Scientist: The target is a helix-turn-helix domain-containing protein from Intrasporangiaceae, and the binder is a 90-residue minibinder.
Target sequence: MRKPDSLTDPTALRLARTRKGLTQHELARLIGVAGGERVSRWELGTSEPRPDVLVRLAAVLDVETAALLTPPARGQDLRRLRTLAGLSARQLADQAHLSLASVQRWEAGRLQHLPPETALVRIADAVKATPAAVADALNQSRRSTRDPLG
Starting binder sequence: GLSSLLELMKNKAGGSFFYNMYLKNDDDDDDDDDDNLYTKVMDFFFENSSEEEIFELYKAAVSSIDDEEEKEIFAWDFDELYEEHLESQQ

Modelled complex:
Amino acid sequence: MRKPDSLTDPTALRLARTRKGLTQHELARLIGVAGGERVSRWELGTSEPRPDVLVRLAAVLDVETAALLTPPARGQDLRRLRTLAGLSARQLADQAHLSLASVQRWEAGRLQHLPPETALVRIADAVKATPAAVADALNQSRRSTRDPLG
Amino acid sequence: GLSSLLELMKNKAGGSFFYNMYLKNDDDDDDDDDDNLYTKVMDFFFENSSEEEIFELYKAAVSSIDDEEEKEIFAWDFDELYEEHLESQQ
Repeated sequence: MRKPDSLTDPTALRLARTRKGLTQHELARLIGVAGGERVSRWELGTSEPRPDVLVRLAAVLDVETAALLTPPARGQDLRRLRTLAGLSARQLADQAHLSLASVQRWEAGRLQHLPPETALVRIADAVKATPAAVADALNQSRRSTRDPLG
Repeated sequence: GLSSLLELMKNKAGGSFFYNMYLKNDDDDDDDDDDNLYTKVMDFFFENSSEEEIFELYKAAVSSIDDEEEKEIFAWDFDELYEEHLESQQ
């Protein structure tokens, strides 16, 4: 069974791999992971590739990174923005010079107000988006936490 | 444990230590874990400290920050956590 709130689309990954004519082993070698078992778990939905691995998968499979993700139910939240940029939460925090604790809370929707403009700009630079898009994504994270089914 | 860390934070040197703990990125784990060390320490600190002790830690930490943007972001985040704490006591 796929994990709740999974961002990666296991079916999209399998389809992209089979269109390229690659076995799970061959794909694992091309992206630099230990073996096809990792790819098998991703395609079964029992685990997710890290964001940097996901970007490498997209490159090898000649698809957009977004094609390997489930469609957003209501729009882009912060986790989706940073995943498309190939960044873990720690990497985002490092690049934006922000606390990891803050980034994690904000992604979880644990904020009463939007962060200051300076924080929005720093996040936007890291994920290659606008500060307005980041603000919208943070508001989406709040809505996803409060009303996950919409 | 957390009690020993709380006493360290309340001492004169605690401001710089606290700010570094706030910024610290010592784990590569990508799991969404809301219970990181900083958050646990702040929850414990708010529960076990007077308003005066909280204000003194805030002042010490802010005074340890040279950069104005980082000071603004830290102050905002501190206020967010304290507001959340106050709401949890209702």
The structures and the changes in binding discussed here are all a model's computed predictions, not laboratory measurements.

Scientist: The first trial makes two substitutions in the binder: L23R on helix 2, swapping a greasy side chain for a charged one, and E80D on helix 5, shortening an acid. What happens?

Colleague: The pair is predicted to improve binding, so both become part of the baseline. L23 makes only slight contact with target L98 and S99, whereas R23 lies against L98 and hydrogen-bonds to its backbone. D80 keeps E80's hydrogen bonds to the backbones of target Q112 and H113 and adds contact with L111, though it gives up a bond to H113's side chain. Arginine's long polar side chain probably helps at 23, but the two substitutions are not separated.

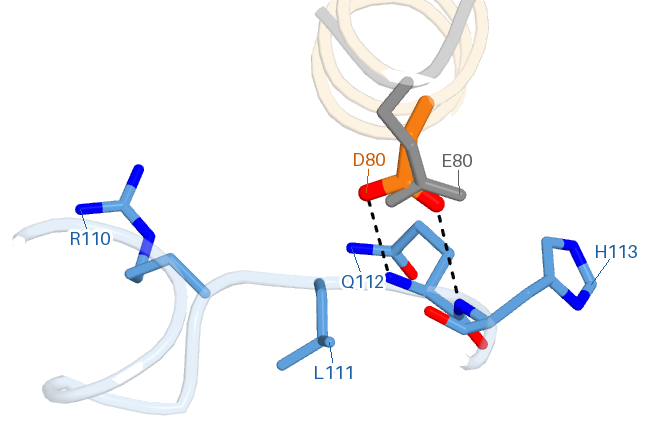
E80D on the binder, old side chain gray and new one orange, with target residues R110, L111, Q112 and H113 in blue. In every panel, a dashed line is a polar contact in that particular model; the description keeps to bonds found in a majority of the models.

Scientist: Next come E69L and W76F, both on helix 5. One removes a charge, and the other trades a large aromatic for a smaller one.

Colleague: Together they are expected to make a much weaker binder, and the baseline stays. E69 forms a salt bridge with target R122 and touches T118; L69 touches both but cannot pair with the charge. The neighboring E70 loses its own salt bridge to R122. F76 still rests against W106, H113, L114, P115 and P116, but W76's hydrogen bond to the backbone of L114 is gone, as phenylalanine has no polar group to make it. The trial can't say which substitution costs more.

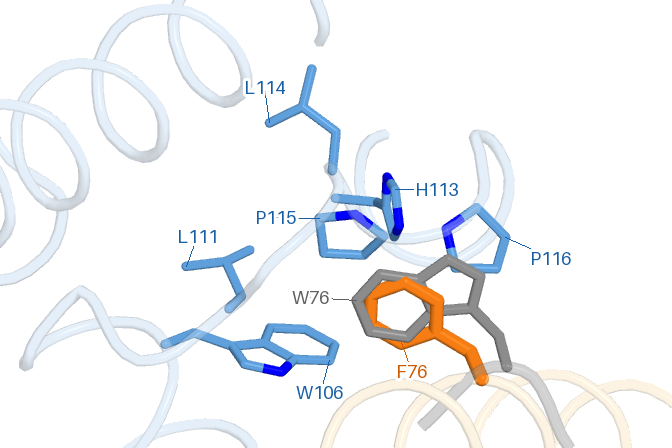
W76F on the binder, with target residues W106, L111, H113, L114, P115 and P116.

Scientist: What about D33N with D34E, in the acidic loop between helices 2 and 3? One loses a charge, and the other keeps it on a longer side chain.

Colleague: Predicted binding is essentially unchanged, so the baseline is kept. Neither aspartate holds a steady contact with the target at this stage. N33 only grazes target Q104, and E34 finds no partner. With little to lose or gain, a flat result is plausible.

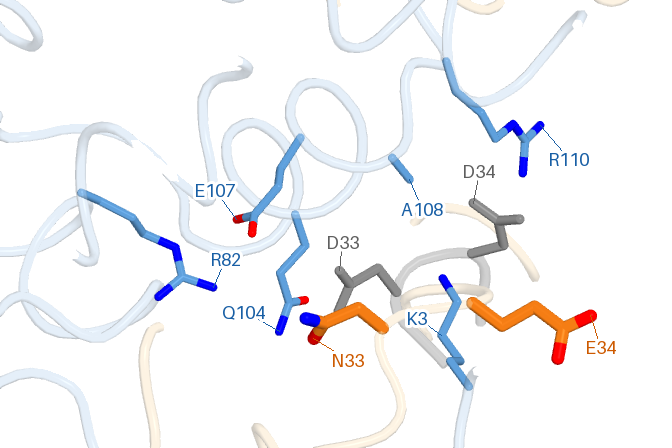
D33N and D34E on the binder, with target residues K3, R82, Q104, E107, A108 and R110.

Scientist: Now a single substitution on helix 5: E70L, acid to hydrophobic.

Colleague: It is predicted to impair binding severely, and the baseline stands. E70 makes a salt bridge with target R122. With L70, the model no longer settles on a reliable placement of the binder, so there are no new contacts to interpret. The lost negative charge opposite an arginine is the likeliest reason.

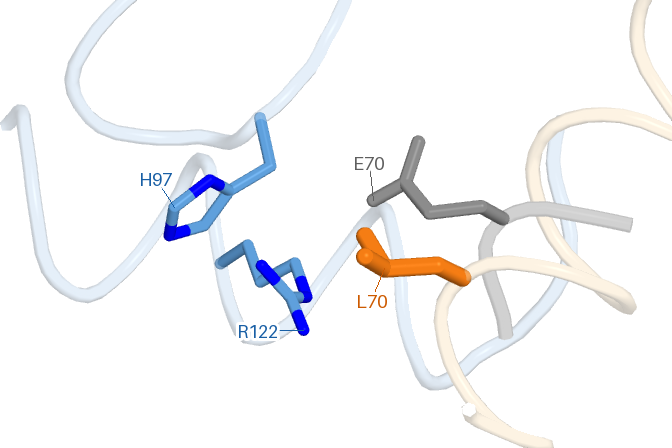
E70L on the binder, with target residues H97 and R122.

Scientist: Helix 5 again, with E69I and E83Y. Both remove an acid, one for a branched hydrophobic and the other for an aromatic.

Colleague: This double substitution is expected to be a far weaker binder, so it is not carried forward. I69 touches target R122 but loses E69's salt bridge and its contact with T118, and E70's salt bridge to R122 disappears too. Y83 still lies against Q112 but drops E83's hydrogen bond to H113. Less negative charge facing R122 may explain much of it, though E83Y could contribute.

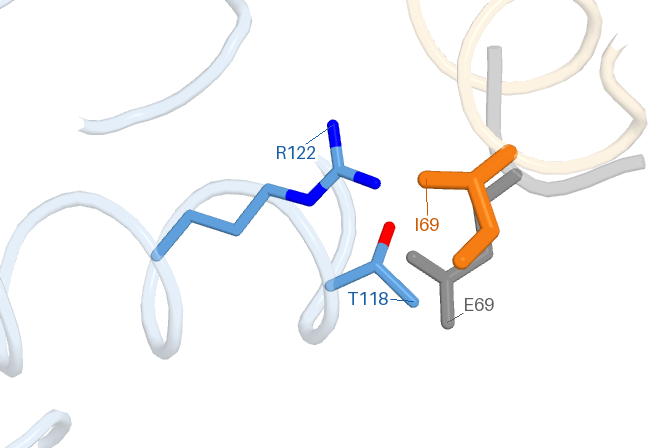
E69I on the binder, with target residues T118 and R122.

Scientist: Back to the acidic loop: D27G and D31S, which remove two negative charges at once.

Colleague: The pair is predicted to improve binding, and both join the baseline. G27 has the same slight contact with target R90 and L100 as D27. D31 has no steady contact, while the backbone of S31 hydrogen-bonds to Q104. Nearby, D28's backbone also bonds to Q104, and D29 gains a hydrogen bond to S88. Relieving repulsion in a run of aspartates may let the loop settle, but credit can't be divided between the two.

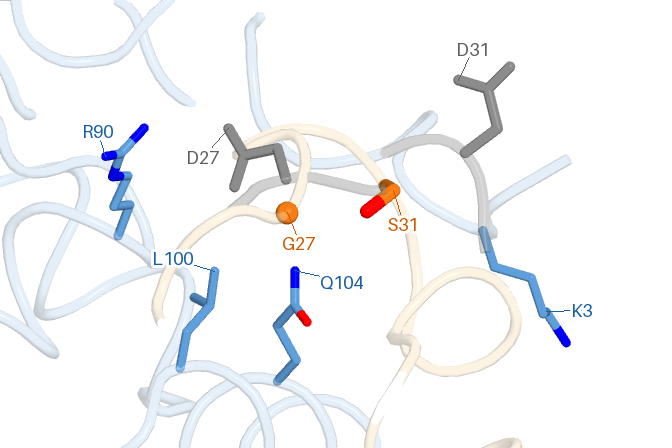
D27G and D31S on the binder, with target residues K3, R90, L100 and Q104.

Scientist: N25H, in the same loop, puts a ring where there was a small amide.

Colleague: N25H is expected to be a much weaker binder, leaving the baseline as it was. N25 bonds through its backbone to target R90, and through its side chain to D94 and the backbone of L100. H25 keeps the bond to D94 and the contact with L100 but loses the other two bonds. T39 also loses its hydrogen bond to R105. The bulkier ring probably fits this spot poorly.

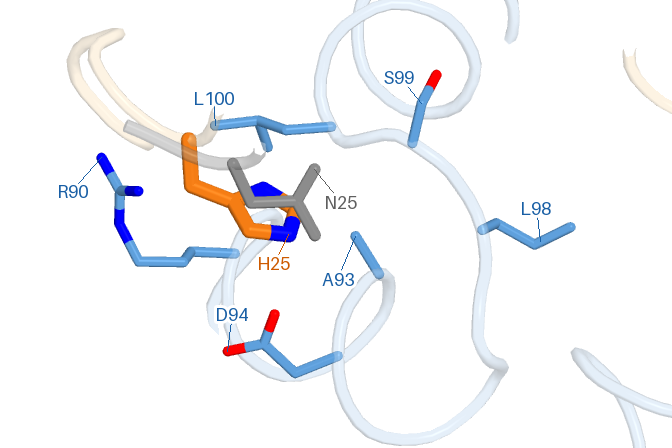
N25H on the binder, with target residues R90, A93, D94, L98, S99 and L100.

Scientist: D29Q, also in the loop, keeps a polar side chain but drops its charge. How does it do?

Colleague: Worse: it is predicted to impair binding, and D29 stays in the baseline. D29 hydrogen-bonds to target S88 and to the backbone of R90, resting against both residues. Q29 has only light contact with R50, S88 and R90, and the salt bridge from D33 to R110 is lost as well. A negative charge likely suits a patch containing R50 and R90 better than a neutral amide.

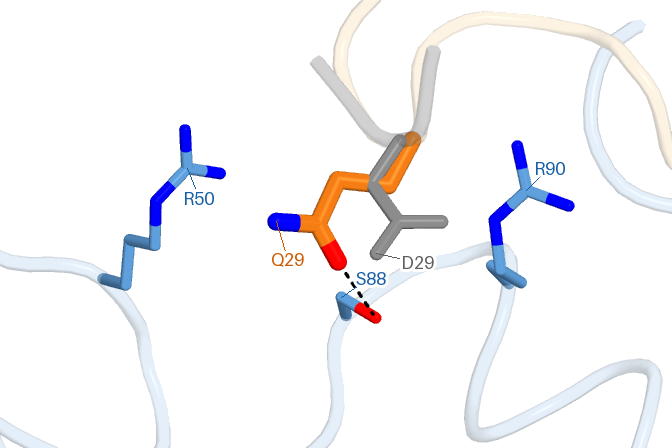
D29Q on the binder, with target residues R50, S88 and R90.

Scientist: Now D80Y, on helix 5, where a short acid becomes a large aromatic.

Colleague: That is expected to be a far weaker binder, so the baseline keeps D80. The aspartate bonds to the backbones of target Q112 and H113. Y80 lies against R110 and L111 instead, without those bonds, and E83 loses its contacts with Q112 and H113. Tyrosine is probably too large to sit where the short acid does.

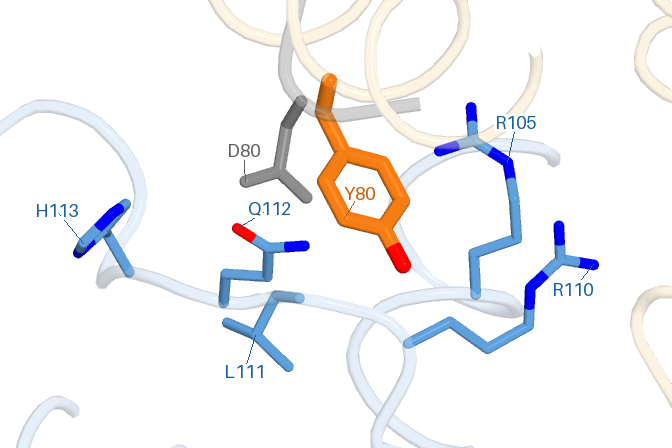
D80Y on the binder, with target residues R105, R110, L111, Q112 and H113.

Scientist: W76L tests helix 5's tryptophan on its own, replacing it with a smaller, non-aromatic side chain.

Colleague: W76L is predicted to impair binding severely, and the baseline is unchanged. W76 spreads over target W106, H113, L114, P115 and P116 and hydrogen-bonds to the backbone of L114. L76 has only faint contact with L114, P115 and P116. Leucine has neither the tryptophan's broad surface nor its polar group, which likely accounts for the loss.

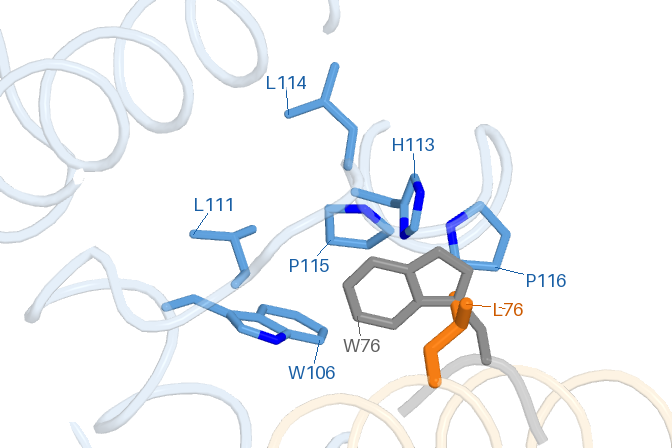
W76L on the binder, with target residues W106, L111, H113, L114, P115 and P116.

Scientist: Then R23H on helix 2 together with S31A in the loop.

Colleague: The two are expected to make a weaker binder, so neither is kept. R23 hydrogen-bonds to the backbone of target H97 and lies against L98; H23 retains only the contact with L98. At 31, the backbone bond to Q104 gives way to a light touch. Histidine's shorter reach may explain the lost bond at 23, but the trial doesn't show which substitution matters more.

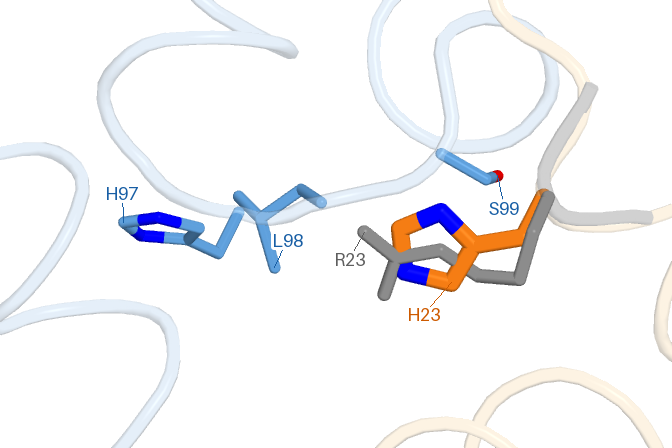
R23H on the binder, with target residues H97, L98 and S99.

Scientist: E72I and D80L replace two helix 5 acids with hydrophobics.

Colleague: Predicted binding falls sharply, and the baseline stays put. I72 still touches target P116 but loses E72's hydrogen bond to T118. L80 still rests on L111 and Q112 but loses the bonds to the backbones of Q112 and H113. The likely problem is that hydrophobic side chains can't replace those polar interactions, though the two losses can't be weighed separately.

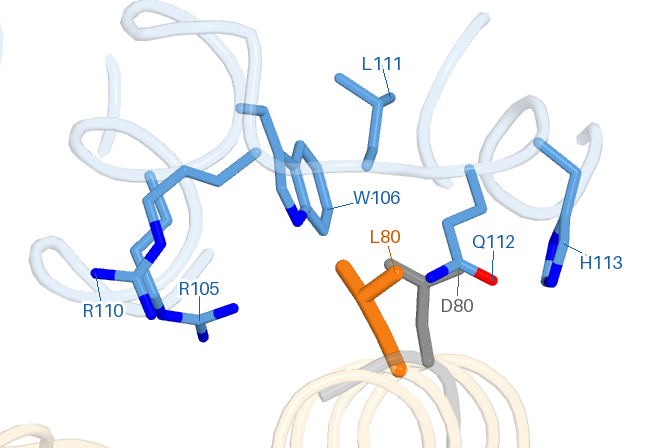
D80L on the binder, with target residues R105, W106, R110, L111, Q112 and H113.

Scientist: N25G and D33P come next, both in the loop: one strips away a side chain, and the other brings in a rigid proline.

Colleague: They are predicted to leave binding about the same, so the baseline is retained. G25 keeps the backbone bond to target R90 but loses N25's side-chain bonds to D94 and L100. P33 loses D33's salt bridge with R110, still touches Q104 and R105, and adds A108. The contacts don't fully explain why those losses cost so little.

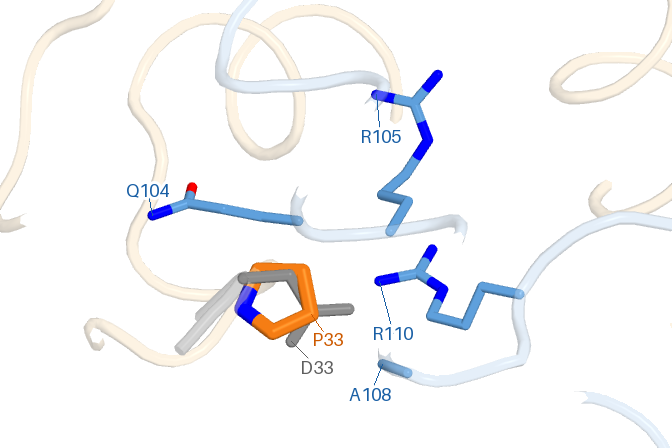
D33P on the binder, with target residues Q104, R105, A108 and R110.

Scientist: Does the loop take N25Y with S31Q, both larger side chains?

Colleague: Not well: the pair is expected to be a weaker binder and is set aside. Y25 lies against target L100 and A101 but loses N25's bonds to R90, D94 and L100. Q31 only brushes Q104, without the backbone bond seen with S31. Extra bulk may be the trouble, but the effects are not isolated.

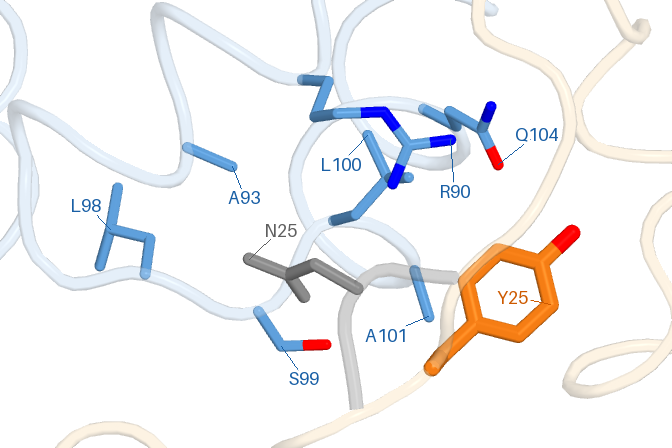
N25Y on the binder, with target residues R90, A93, L98, S99, L100, A101 and Q104.

Scientist: T39N, on helix 3, swaps a hydroxyl for an amide.

Colleague: This one is predicted to improve binding, and N39 enters the baseline. T39 hydrogen-bonds to target R105 and lies against it. N39 does the same, and also touches A101 and bonds to its backbone. The amide's extra hydrogen-bonding capacity is a reasonable explanation.

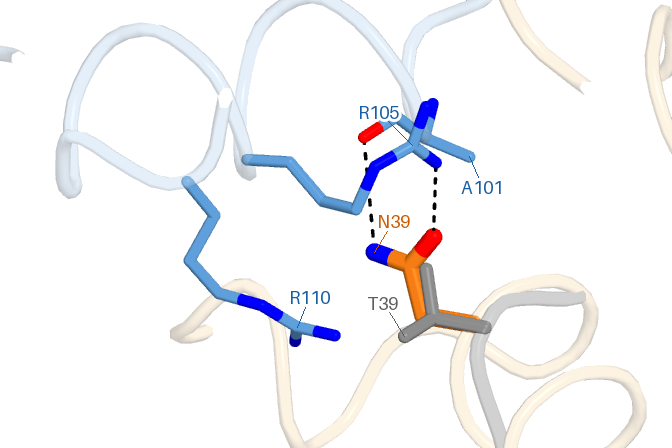
T39N on the binder, with target residues A101, R105 and R110.

Scientist: And D77H on helix 5, an acid exchanged for a ring?

Colleague: It is expected to be a weaker binder, so D77 remains in the baseline. D77 forms a salt bridge with target R105 and a hydrogen bond to S102, while H77 only skims S102. Losing the negative charge beside R105 is the probable cause.

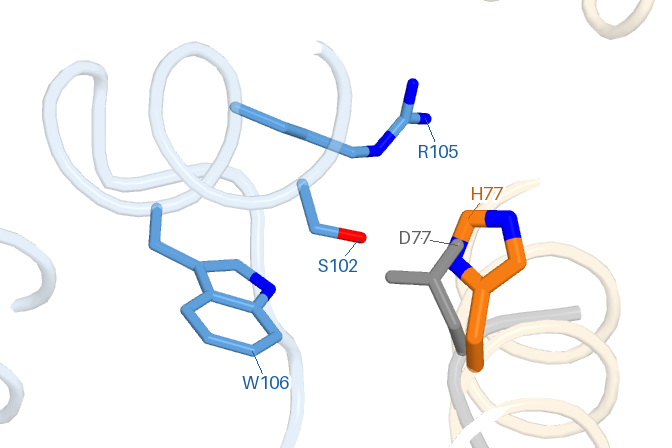
D77H on the binder, with target residues S102, R105 and W106.

Scientist: E69A and E84D, both on helix 5: one acid is cut back to a methyl group, and the other is shortened.

Colleague: No real change in binding is predicted, and the baseline holds. A69 loses E69's salt bridge and has only slight contact with target R122. D84 preserves E84's salt bridge with R110 and gains a hydrogen bond to Q112. That gain may offset the loss at 69, but the pair can't prove it.

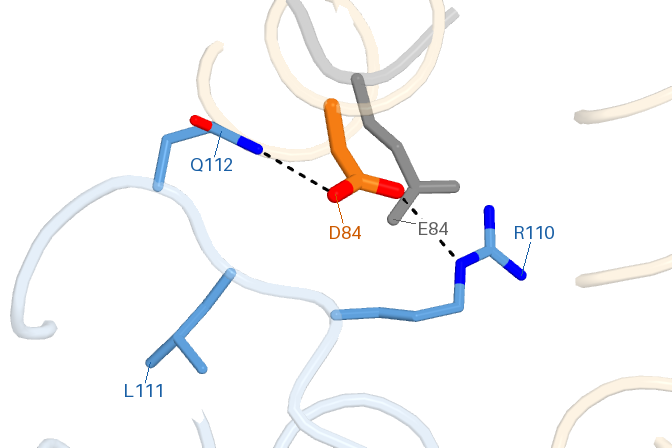
E84D on the binder, with target residues R110, L111 and Q112.

Scientist: Which design is best overall, then?

Colleague: The baseline from the T39N trial, carrying L23R, D27G, D31S, T39N and E80D. It is predicted to bind far better than the starting design.
Final binder sequence: GLSSLLELMKNKAGGSFFYNMYRKNDGDDDSDDDDNLYNKVMDFFFENSSEEEIFELYKAAVSSIDDEEEKEIFAWDFDDLYEEHLESQQ

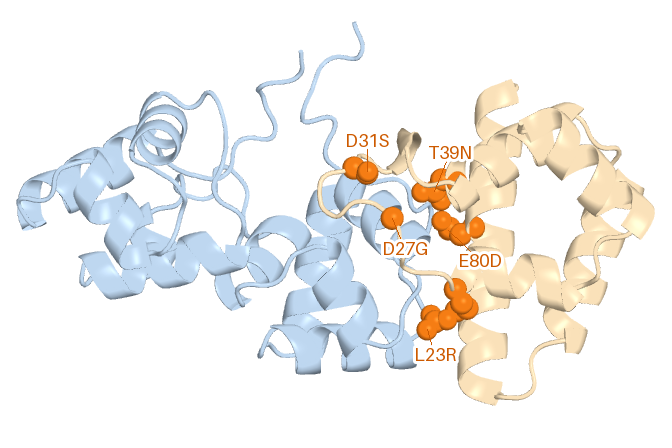
The whole final complex, target pale blue and binder pale orange, with side chains that differ from the start shown as orange spheres.

Scientist: What does this target want from a binder?

Colleague: The predictions favor a broad aromatic at 76, against target W106 and the stretch from H113 to P116. Leucine fails there alone, and phenylalanine fails alongside E69L. They also favor acids facing the target's arginines: E70 at R122, D77 at R105, and D29 near R50 and R90. E69 is less certain, since alanine is tolerated there alongside E84D.

At 80, a short acid reaching the backbones of Q112 and H113 looks best; tyrosine fails alone, and leucine fails alongside E72I. Position 25 favors a small residue, as histidine does badly and tyrosine does poorly in a pair, while glycine passes in another. N39 suits A101 and R105, and R23 seems to suit the backbone near H97 and L98, though it was never tested alone.

The main things to avoid are hydrophobics in place of the helix 5 acids that contact the target, and bulk at 25 or 80. Not every acid is worth keeping, though: the loop is predicted to do better without the charges at 27 and 31, and D33 tolerates replacement in the pairs tried.